The target is an MGMT family protein from the DPANN group of archaea. Its site is a patch of helices and neighbouring loops, and the binder is a nanobody. Every structure and outcome here is computed, and nothing has been measured.

Target sequence: MAFNEKIWELCKKIPRGRVMTYKLLAEAAGTKAYRAVGNAMNKNPNGLLVCGYGKDMVPCHRVVDSSGHLRGFAHGLNAKARLLRMEGIGIKEDRVVNFKMVTYRFTRKLRKK

Starting nanobody: QVQLVESGGGMVQPGGSLRLSCAASGFTFRNYFMSWVRRAPGKGPEWVSTIFDDGSGTYYADSVKGRFTISRDNAKNTLYLQMNSLKPEDTALYYCARISYDPSTREPRQHWGQGTQVTVSS

Predicted starting complex, target first:
Amino acid sequence: MAFNEKIWELCKKIPRGRVMTYKLLAEAAGTKAYRAVGNAMNKNPNGLLVCGYGKDMVPCHRVVDSSGHLRGFAHGLNAKARLLRMEGIGIKEDRVVNFKMVTYRFTRKLRKK
Amino acid sequence: QVQLVESGGGMVQPGGSLRLSCAASGFTFRNYFMSWVRRAPGKGPEWVSTIFDDGSGTYYADSVKGRFTISRDNAKNTLYLQMNSLKPEDTALYYCARISYDPSTREPRQHWGQGTQVTVSS
Repeated sequence: MAFNEKIWELCKKIPRGRVMTYKLLAEAAGTKAYRAVGNAMNKNPNGLLVCGYGKDMVPCHRVVDSSGHLRGFAHGLNAKARLLRMEGIGIKEDRVVNFKMVTYRFTRKLRKK
Repeated sequence: QVQLVESGGGMVQPGGSLRLSCAASGFTFRNYFMSWVRRAPGKGPEWVSTIFDDGSGTYYADSVKGRFTISRDNAKNTLYLQMNSLKPEDTALYYCARISYDPSTREPRQHWGQGTQVTVSS
């Protein structure tokens, strides 16, 4: 599986109403290439604004930096904030409100087997 | 029942302009994000633009950015696409779509209309 596709598949697992960080997503992918993860998010062909909700949607709007700052989005930070607010996540001055409470971590995959 | 009816297409020379309309009925239009999608001859659907339910944000595919403007009139239940500086590659059947909020949907961009044809040729 190509790197971007691996990142997009992991991103799909972030639930509505939660966020993940670039660092956590990179760690789940077994890499410390945080910039490459950010580039993968920008190249996402199936974002919410493009394809709507559904099984193929990759929720790149749910990925923020480790301080809870929105940082970047292919369609701009106003769009990112609006999408997060629509999903019940508070945003103030480009930062996730209650960041620790809404941060999602993958369940260790061996725990489910 | 939900209806979306597109109009305003036609034939135009390169560099010309057209304004598309999409009349919506059968649902609370102001509560939904809306999109324009196009299908060129022999090709699959291509996303063109999305507008927020209240009109506060507009977003465009790179291929149309700076040339097309999406807008809406929630009092008239109408979506618009102003297309300027048209190019032959803009030739397509254009239709509007309602964005589903159901994460389990098989059709996240919901459409009901026949579309309106835009043809750009010299």

Numbering runs sequentially along each chain, not by an antibody scheme. At the start, the binder's Phe33, Trp47, Phe52 and Tyr59 cover a largely nonpolar surface that includes target Leu49, Val50, Ala79 and Met86, while binder Asp53 pairs with target Arg82. Each design is built from and compared with the reference, the best design so far.

With Arg109 to Leu in the binder's CDR3 loop, the complex is predicted to hold about as tightly as the reference. Arginine hydrogen-bonds to the backbone of target Val50 and rests against Cys51, whereas leucine only grazes Cys51. That hydrogen bond seems to add little, and the reference stays.

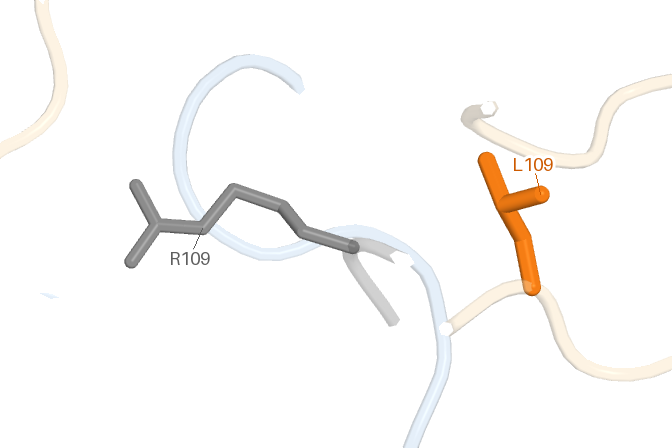
Arg109 to Leu, with the old binder laid onto the new pose and no target residue near enough to draw; close-ups show old side chains in gray, new ones in orange and target residues in blue. Dashes in these pictures mark polar contacts in a single prediction; the description keeps to bonds found in a majority of the models.

Phe33 to Val in CDR1, together with Tyr59 to Gln in CDR2, greatly reduces predicted target engagement. Between them, the original rings cover target Leu49, His75, Ala79, Arg82, Leu83 and Met86, and the variant cannot be placed reliably. Lost nonpolar surface is a likely cause, though neither substitution can be blamed alone.

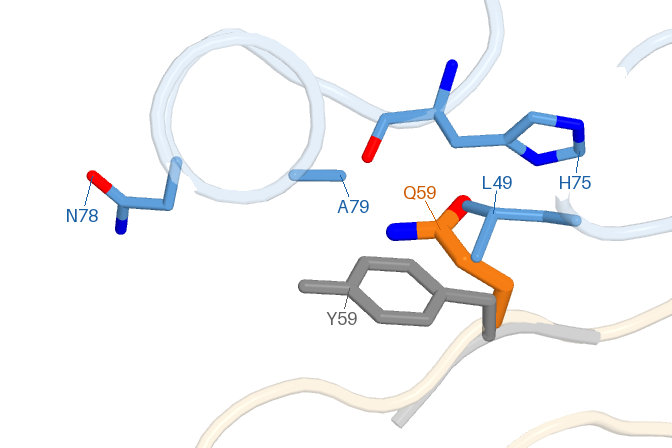
Tyr59 to Gln, laid onto the earlier pose, with target Leu49, His75, Asn78 and Ala79.

Asp53 to Lys in CDR2 is expected to make a worse binder. The salt bridge to target Arg82 disappears, and lysine finds no lasting partner, plausibly because like charges repel. The binder's Phe33 and Phe52 also lose their hold on target Leu49 and Ala79, respectively.

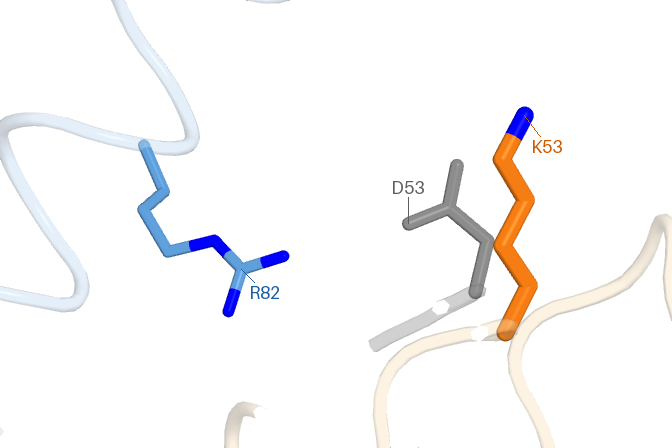
Asp53 to Lys beside target Arg82.

For Tyr101 to Ser in CDR3, the computed verdict is an improved binder. Tyrosine lies against target Met86, while serine merely brushes target Tyr53. The contacts do not explain the gain, though a bulky ring may be awkward for this loop. This design becomes the reference.

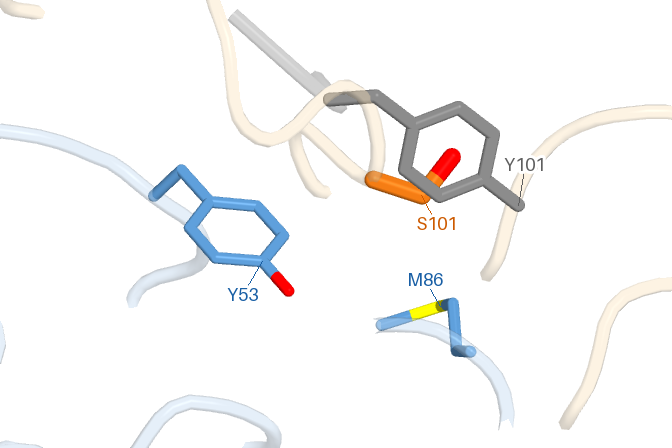
Tyr101 to Ser with target Tyr53 and Met86.

The predicted effect of Pro108 to Leu on binding is neutral. This CDR3 proline now only skims target Lys55, and leucine is just as loosely in touch with target Tyr53. One marginal contact replaces another, and proline stays.

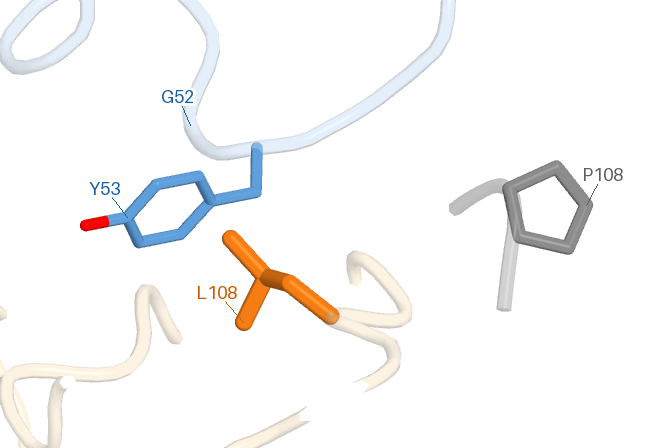
Pro108 to Leu near target Gly52 and Tyr53, with the old binder laid onto the new pose.

The variant carrying Phe52 to Glu in CDR2 is predicted to bind far less tightly than the reference. The ring sits against target Leu49, Ala79 and Arg82, and with glutamate no trustworthy pose emerges. An acid might look attractive near arginine, but this spot appears to need nonpolar bulk.

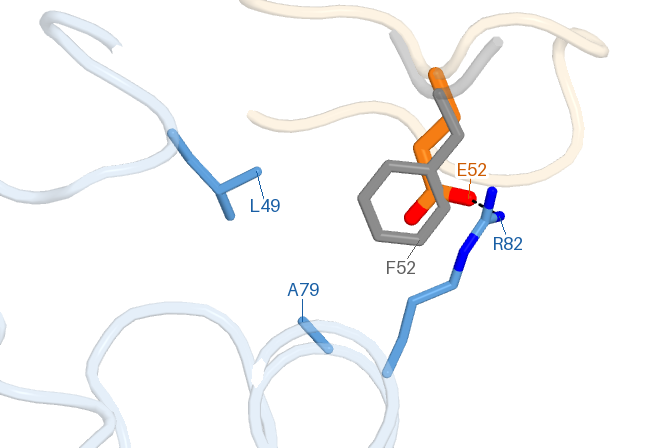
Phe52 to Glu with target Leu49, Ala79 and Arg82.

Combining Thr50 to Leu in CDR2 with Gln110 to Asp in CDR3 greatly improves modelled engagement. Threonine's hydrogen bond to the backbone of target Leu49 gives way to a light touch from leucine. Glutamine bonds to the backbone of target Val50 and Cys51, whereas aspartate has no stable contact.

The pose also shifts. Binder Phe33 trades target Leu49 for Arg82, the framework's Trp47 gains target Cys51 and Gly52, and binder Tyr59 leaves target His75 and Ala79. Giving up those hydrogen bonds may let the nanobody settle into a better fit, but the credit belongs to the pair. Both substitutions enter the reference.

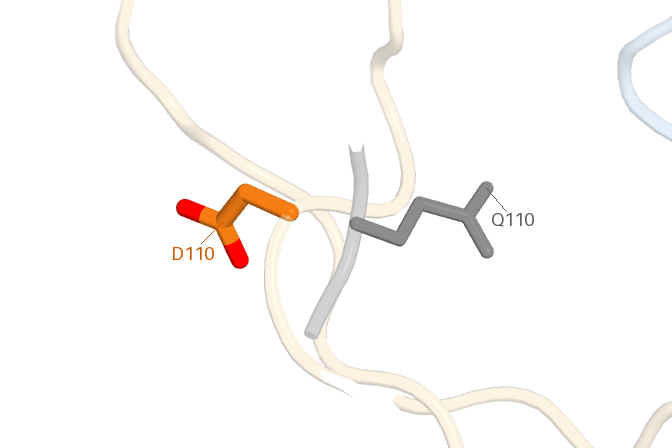
Gln110 to Asp, with the old binder laid onto the new pose and no target residue close enough to show.

Asp53 to Lys with Asp54 to Pro is expected to give a far worse binder. In the new reference these CDR2 aspartates each form a salt bridge with target Arg82, and without them there is no convincing pose. Putting a positive charge in an acidic patch probably hurts, and proline may also distort the loop.

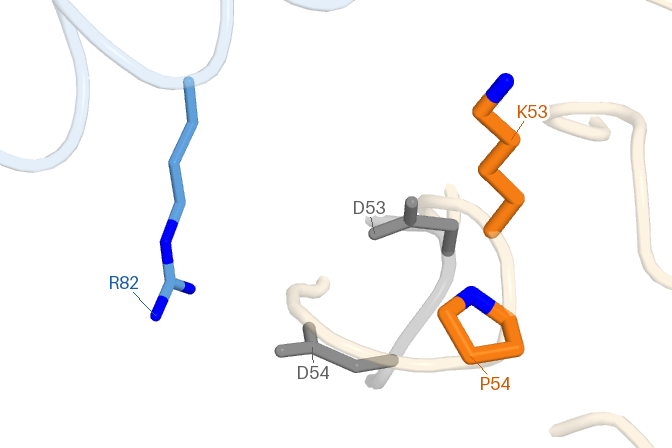
Asp53 to Lys and Asp54 to Pro beside target Arg82.

For Asp53 to Trp alone, the predicted verdict is a severely impaired binder. A large neutral ring cannot reproduce the salt bridge to target Arg82, and the nanobody's placement becomes uncertain. Since lysine also fares poorly here, the small acidic side chain itself seems to matter.

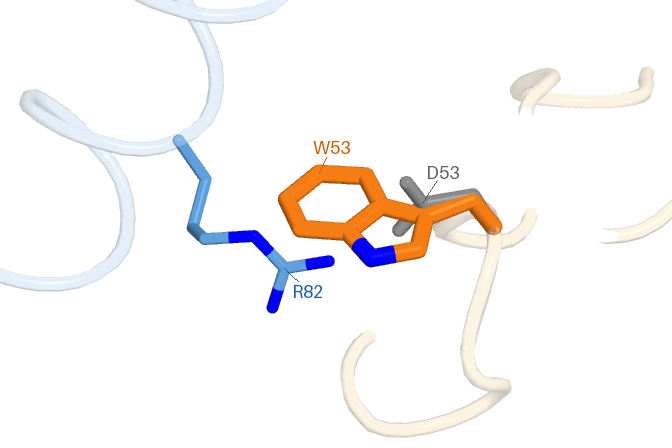
Asp53 to Trp, laid onto the earlier pose, with target Arg82.

The computed effect of Ser100 to Glu plus Arg109 to Phe, both in CDR3, is strongly negative. In the reference, Ser100 makes a backbone hydrogen bond to target Arg16, and Arg109 grazes target Tyr53. Neither replacement keeps a steady contact, and binder Thr105 and Pro108 let go of Arg16 too, suggesting a wider disturbance of the loop.

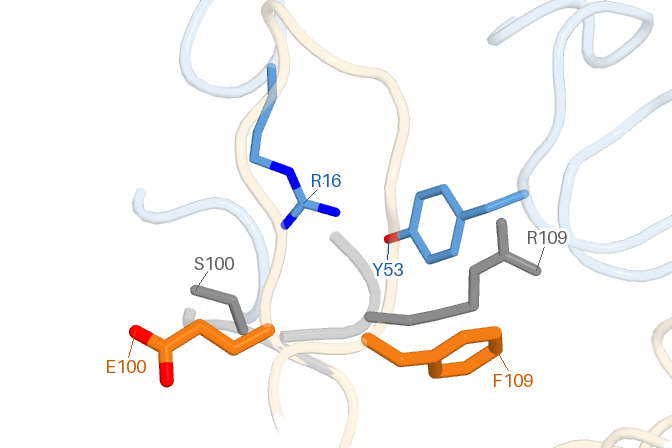
Ser100 to Glu and Arg109 to Phe with target Arg16 and Tyr53.

With Phe52 to Trp and Asp102 to Glu, the complex is predicted to hold less tightly than the reference. Tryptophan keeps target Ala79 and Arg82 and adds Leu49 and Leu83. In CDR3, however, Asp102's backbone hydrogen bond to target Arg16 fades to a faint contact, and binder Thr105 stops bonding to that arginine. The extra packing apparently does not compensate.

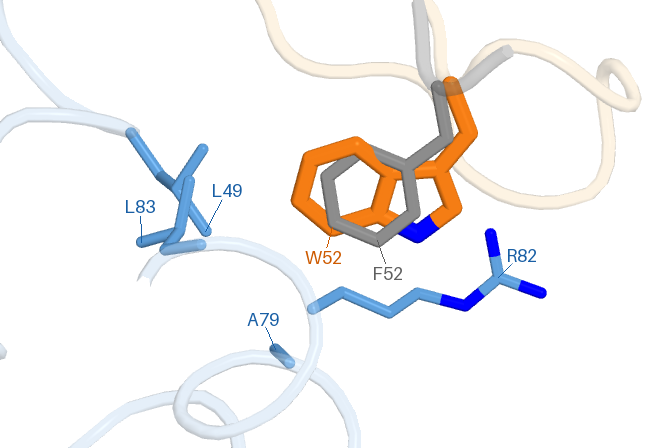
Phe52 to Trp with target Leu49, Ala79, Arg82 and Leu83.

Pro103 to Glu in CDR3 sharply reduces predicted engagement. Proline rests on target Gly17, while glutamate hardly reaches Arg16. Binder Asp102 and Thr105 lose their hydrogen bonds to that arginine, even as Phe33 and Tyr59 gain some packing. Proline's rigid ring probably holds the loop in a shape that presents its bonding groups.

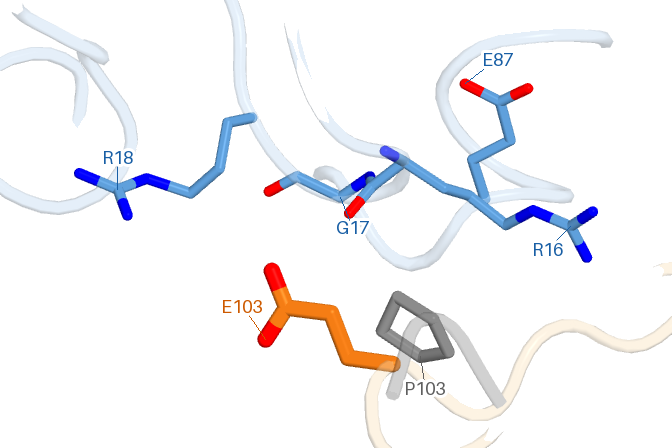
Pro103 to Glu with target Arg16, Gly17, Arg18 and Glu87.

Phe33 to Leu with Glu107 to Asp is expected to be a much worse binder. Leucine keeps target Met86 but loses Arg82, which also loses its hydrogen bond from binder Ser56. In CDR3, either acid at position 107 only skims the target, and Arg109 gains a bond to the backbone of target Tyr53. Weaker support around Arg82 is a plausible cause, but the substitutions are not tested separately.

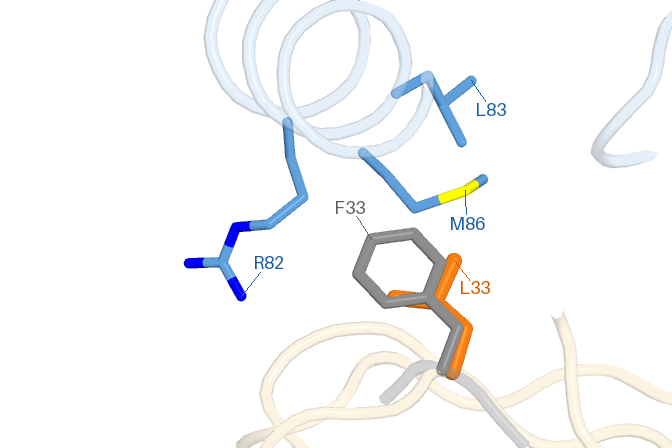
Phe33 to Leu with target Arg82, Leu83 and Met86.

For Phe52 to Ile, the modelled verdict is a heavily impaired binder. The pose shifts, and isoleucine lands on target Met86 instead of Ala79 and Arg82. Binder Leu50 and Tyr59 find new packing, but Phe33, Asp53 and Asp54 all part from Arg82. A flat ring may seat this region in a way a branched side chain cannot.

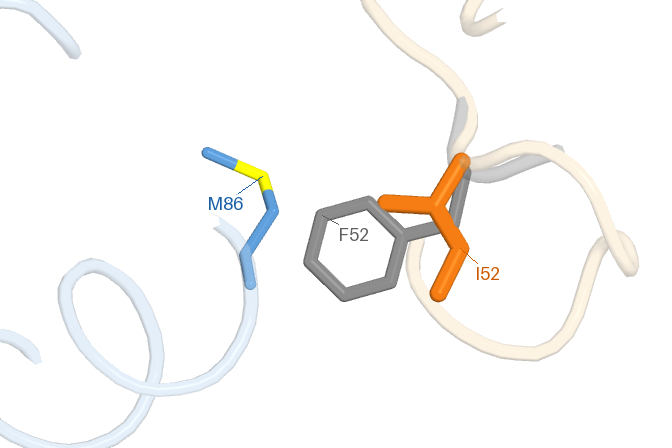
Phe52 to Ile near target Met86, with the old binder laid onto the new pose.

The predicted effect of Pro103 to Thr together with Pro108 to Glu is negative. Threonine exchanges packing on target Gly17 for glancing contacts with Arg16, Glu87 and Gly88. Glutamate keeps target Tyr53 but not Arg16, and binder Thr105 loses some of its bonding to that arginine. Removing the prolines may leave CDR3 too flexible.

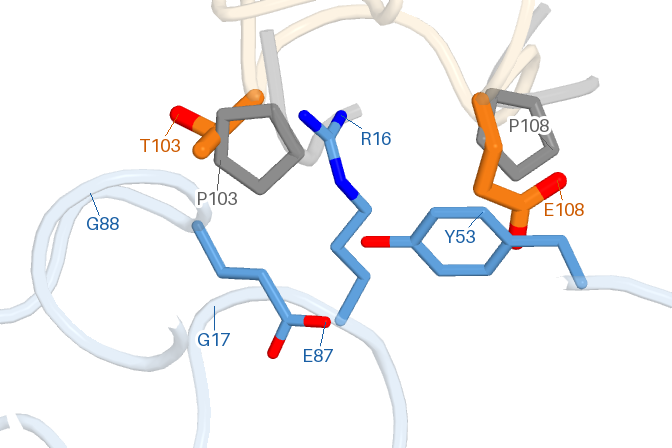
Pro103 to Thr and Pro108 to Glu with target Arg16, Gly17, Tyr53, Glu87 and Gly88.

The variant with Phe52 to Trp alone is predicted to bind less tightly than the reference. Either ring lies against target Ala79 and Arg82, so the contacts offer no clear reason, although tryptophan may be too large for a good fit. The earlier loss with this substitution therefore cannot be assigned simply to its partner, Asp102 to Glu.

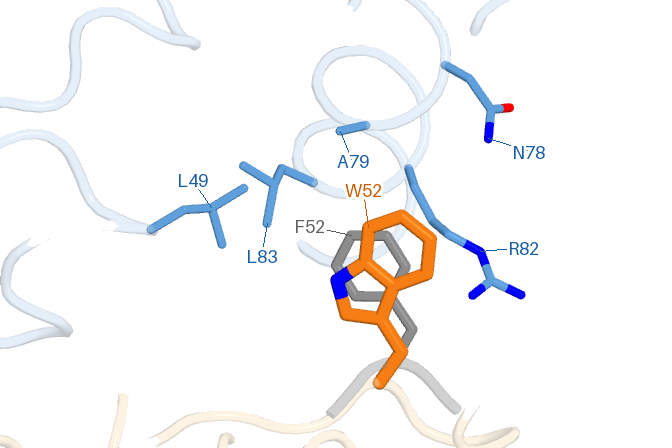
Phe52 to Trp with target Leu49, Asn78, Ala79, Arg82 and Leu83.

Ser101 to Tyr, which restores the starting residue, reduces computed engagement. Tyrosine presses against target Met86 where serine only grazes it, and binder Tyr59 regains target His75. Serine is thus preferred both before and after the pose shift, a reminder that more contact need not mean a better design.

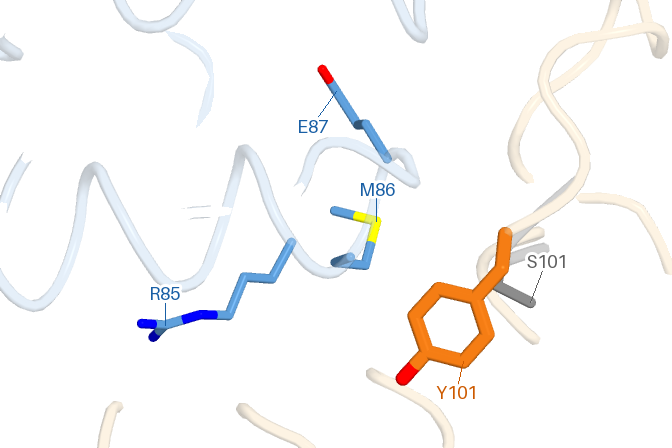
Ser101 to Tyr with target Arg85, Met86 and Glu87.

Arg109 to Leu, made on the current reference, is expected to give a better binder. Both side chains just brush target Tyr53, so the contacts leave the gain unexplained. The same substitution is neutral in the starting design, where arginine has a hydrogen bond to give up, and that difference may matter. Leu109 joins the reference.

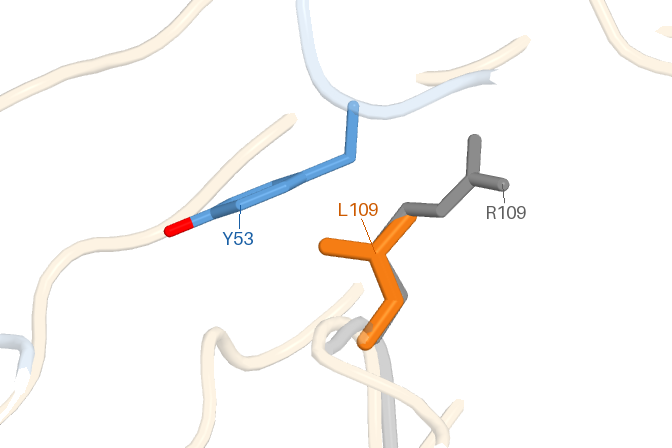
Arg109 to Leu beside target Tyr53.

The predicted effect of Leu50 to Thr with Phe52 to Leu is strongly negative. In the reference, Leu50 lies against target Leu49 and Phe52 against target Ala79 and Arg82, while the variant has no dependable pose. The result agrees with the other losses at position 52, though the reversion at 50 may contribute.

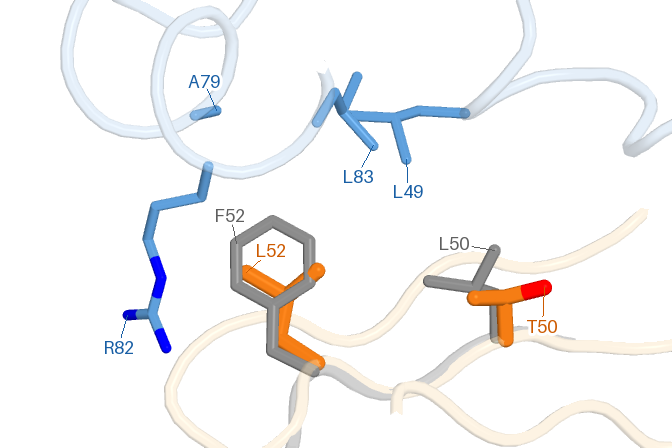
Leu50 to Thr and Phe52 to Leu with target Leu49, Ala79, Arg82 and Leu83.

The best design overall carries Thr50 to Leu, Tyr101 to Ser, Arg109 to Leu and Gln110 to Asp. It is predicted to bind far better than the starting nanobody, and its interface is modelled with confidence.

Final nanobody: QVQLVESGGGMVQPGGSLRLSCAASGFTFRNYFMSWVRRAPGKGPEWVSLIFDDGSGTYYADSVKGRFTISRDNAKNTLYLQMNSLKPEDTALYYCARISSDPSTREPLDHWGQGTQVTVSS

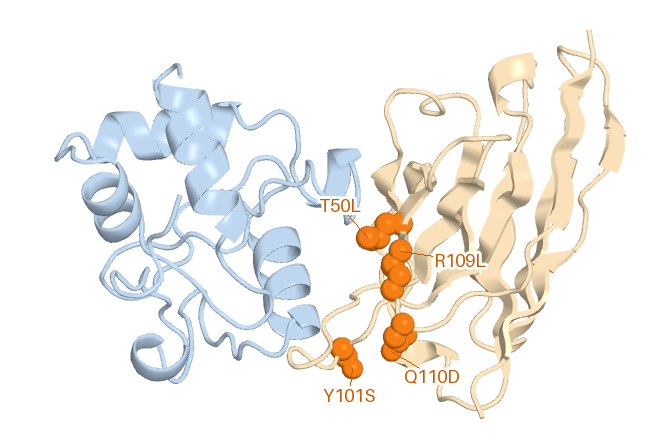
The whole final complex, with the target in pale blue, the binder in pale orange and side chains that differ from the start as orange spheres.

The predictions favor a binder that surrounds target Arg82 with rings and acids. Binder Phe33 and Phe52 lie against it and extend to target Met86 and Ala79, while binder Asp53 and Asp54 supply salt bridges and Ser56 a hydrogen bond. Alongside, the binder's large Trp47, Leu50 and Tyr59 side chains cover the target from Leu49 to Gly52, and its Ile99 meets target Tyr53 and Met86.

They also favor a CDR3 shaped to hold target Arg16 through backbone hydrogen bonds at Ser100, Asp102 and Thr105, probably helped by Pro103 and Pro108. Serine is preferred to tyrosine at binder position 101, Leu50 and Asp110 are favored as a pair, and leucine suits position 109 in that setting.

The changes to avoid are replacing Phe52, even with another nonpolar residue, removing the acid at position 53, and altering CDR3 in ways that loosen its hold on target Arg16. Adding glutamate near a target arginine is no shortcut either, since every design that does so is predicted to bind worse.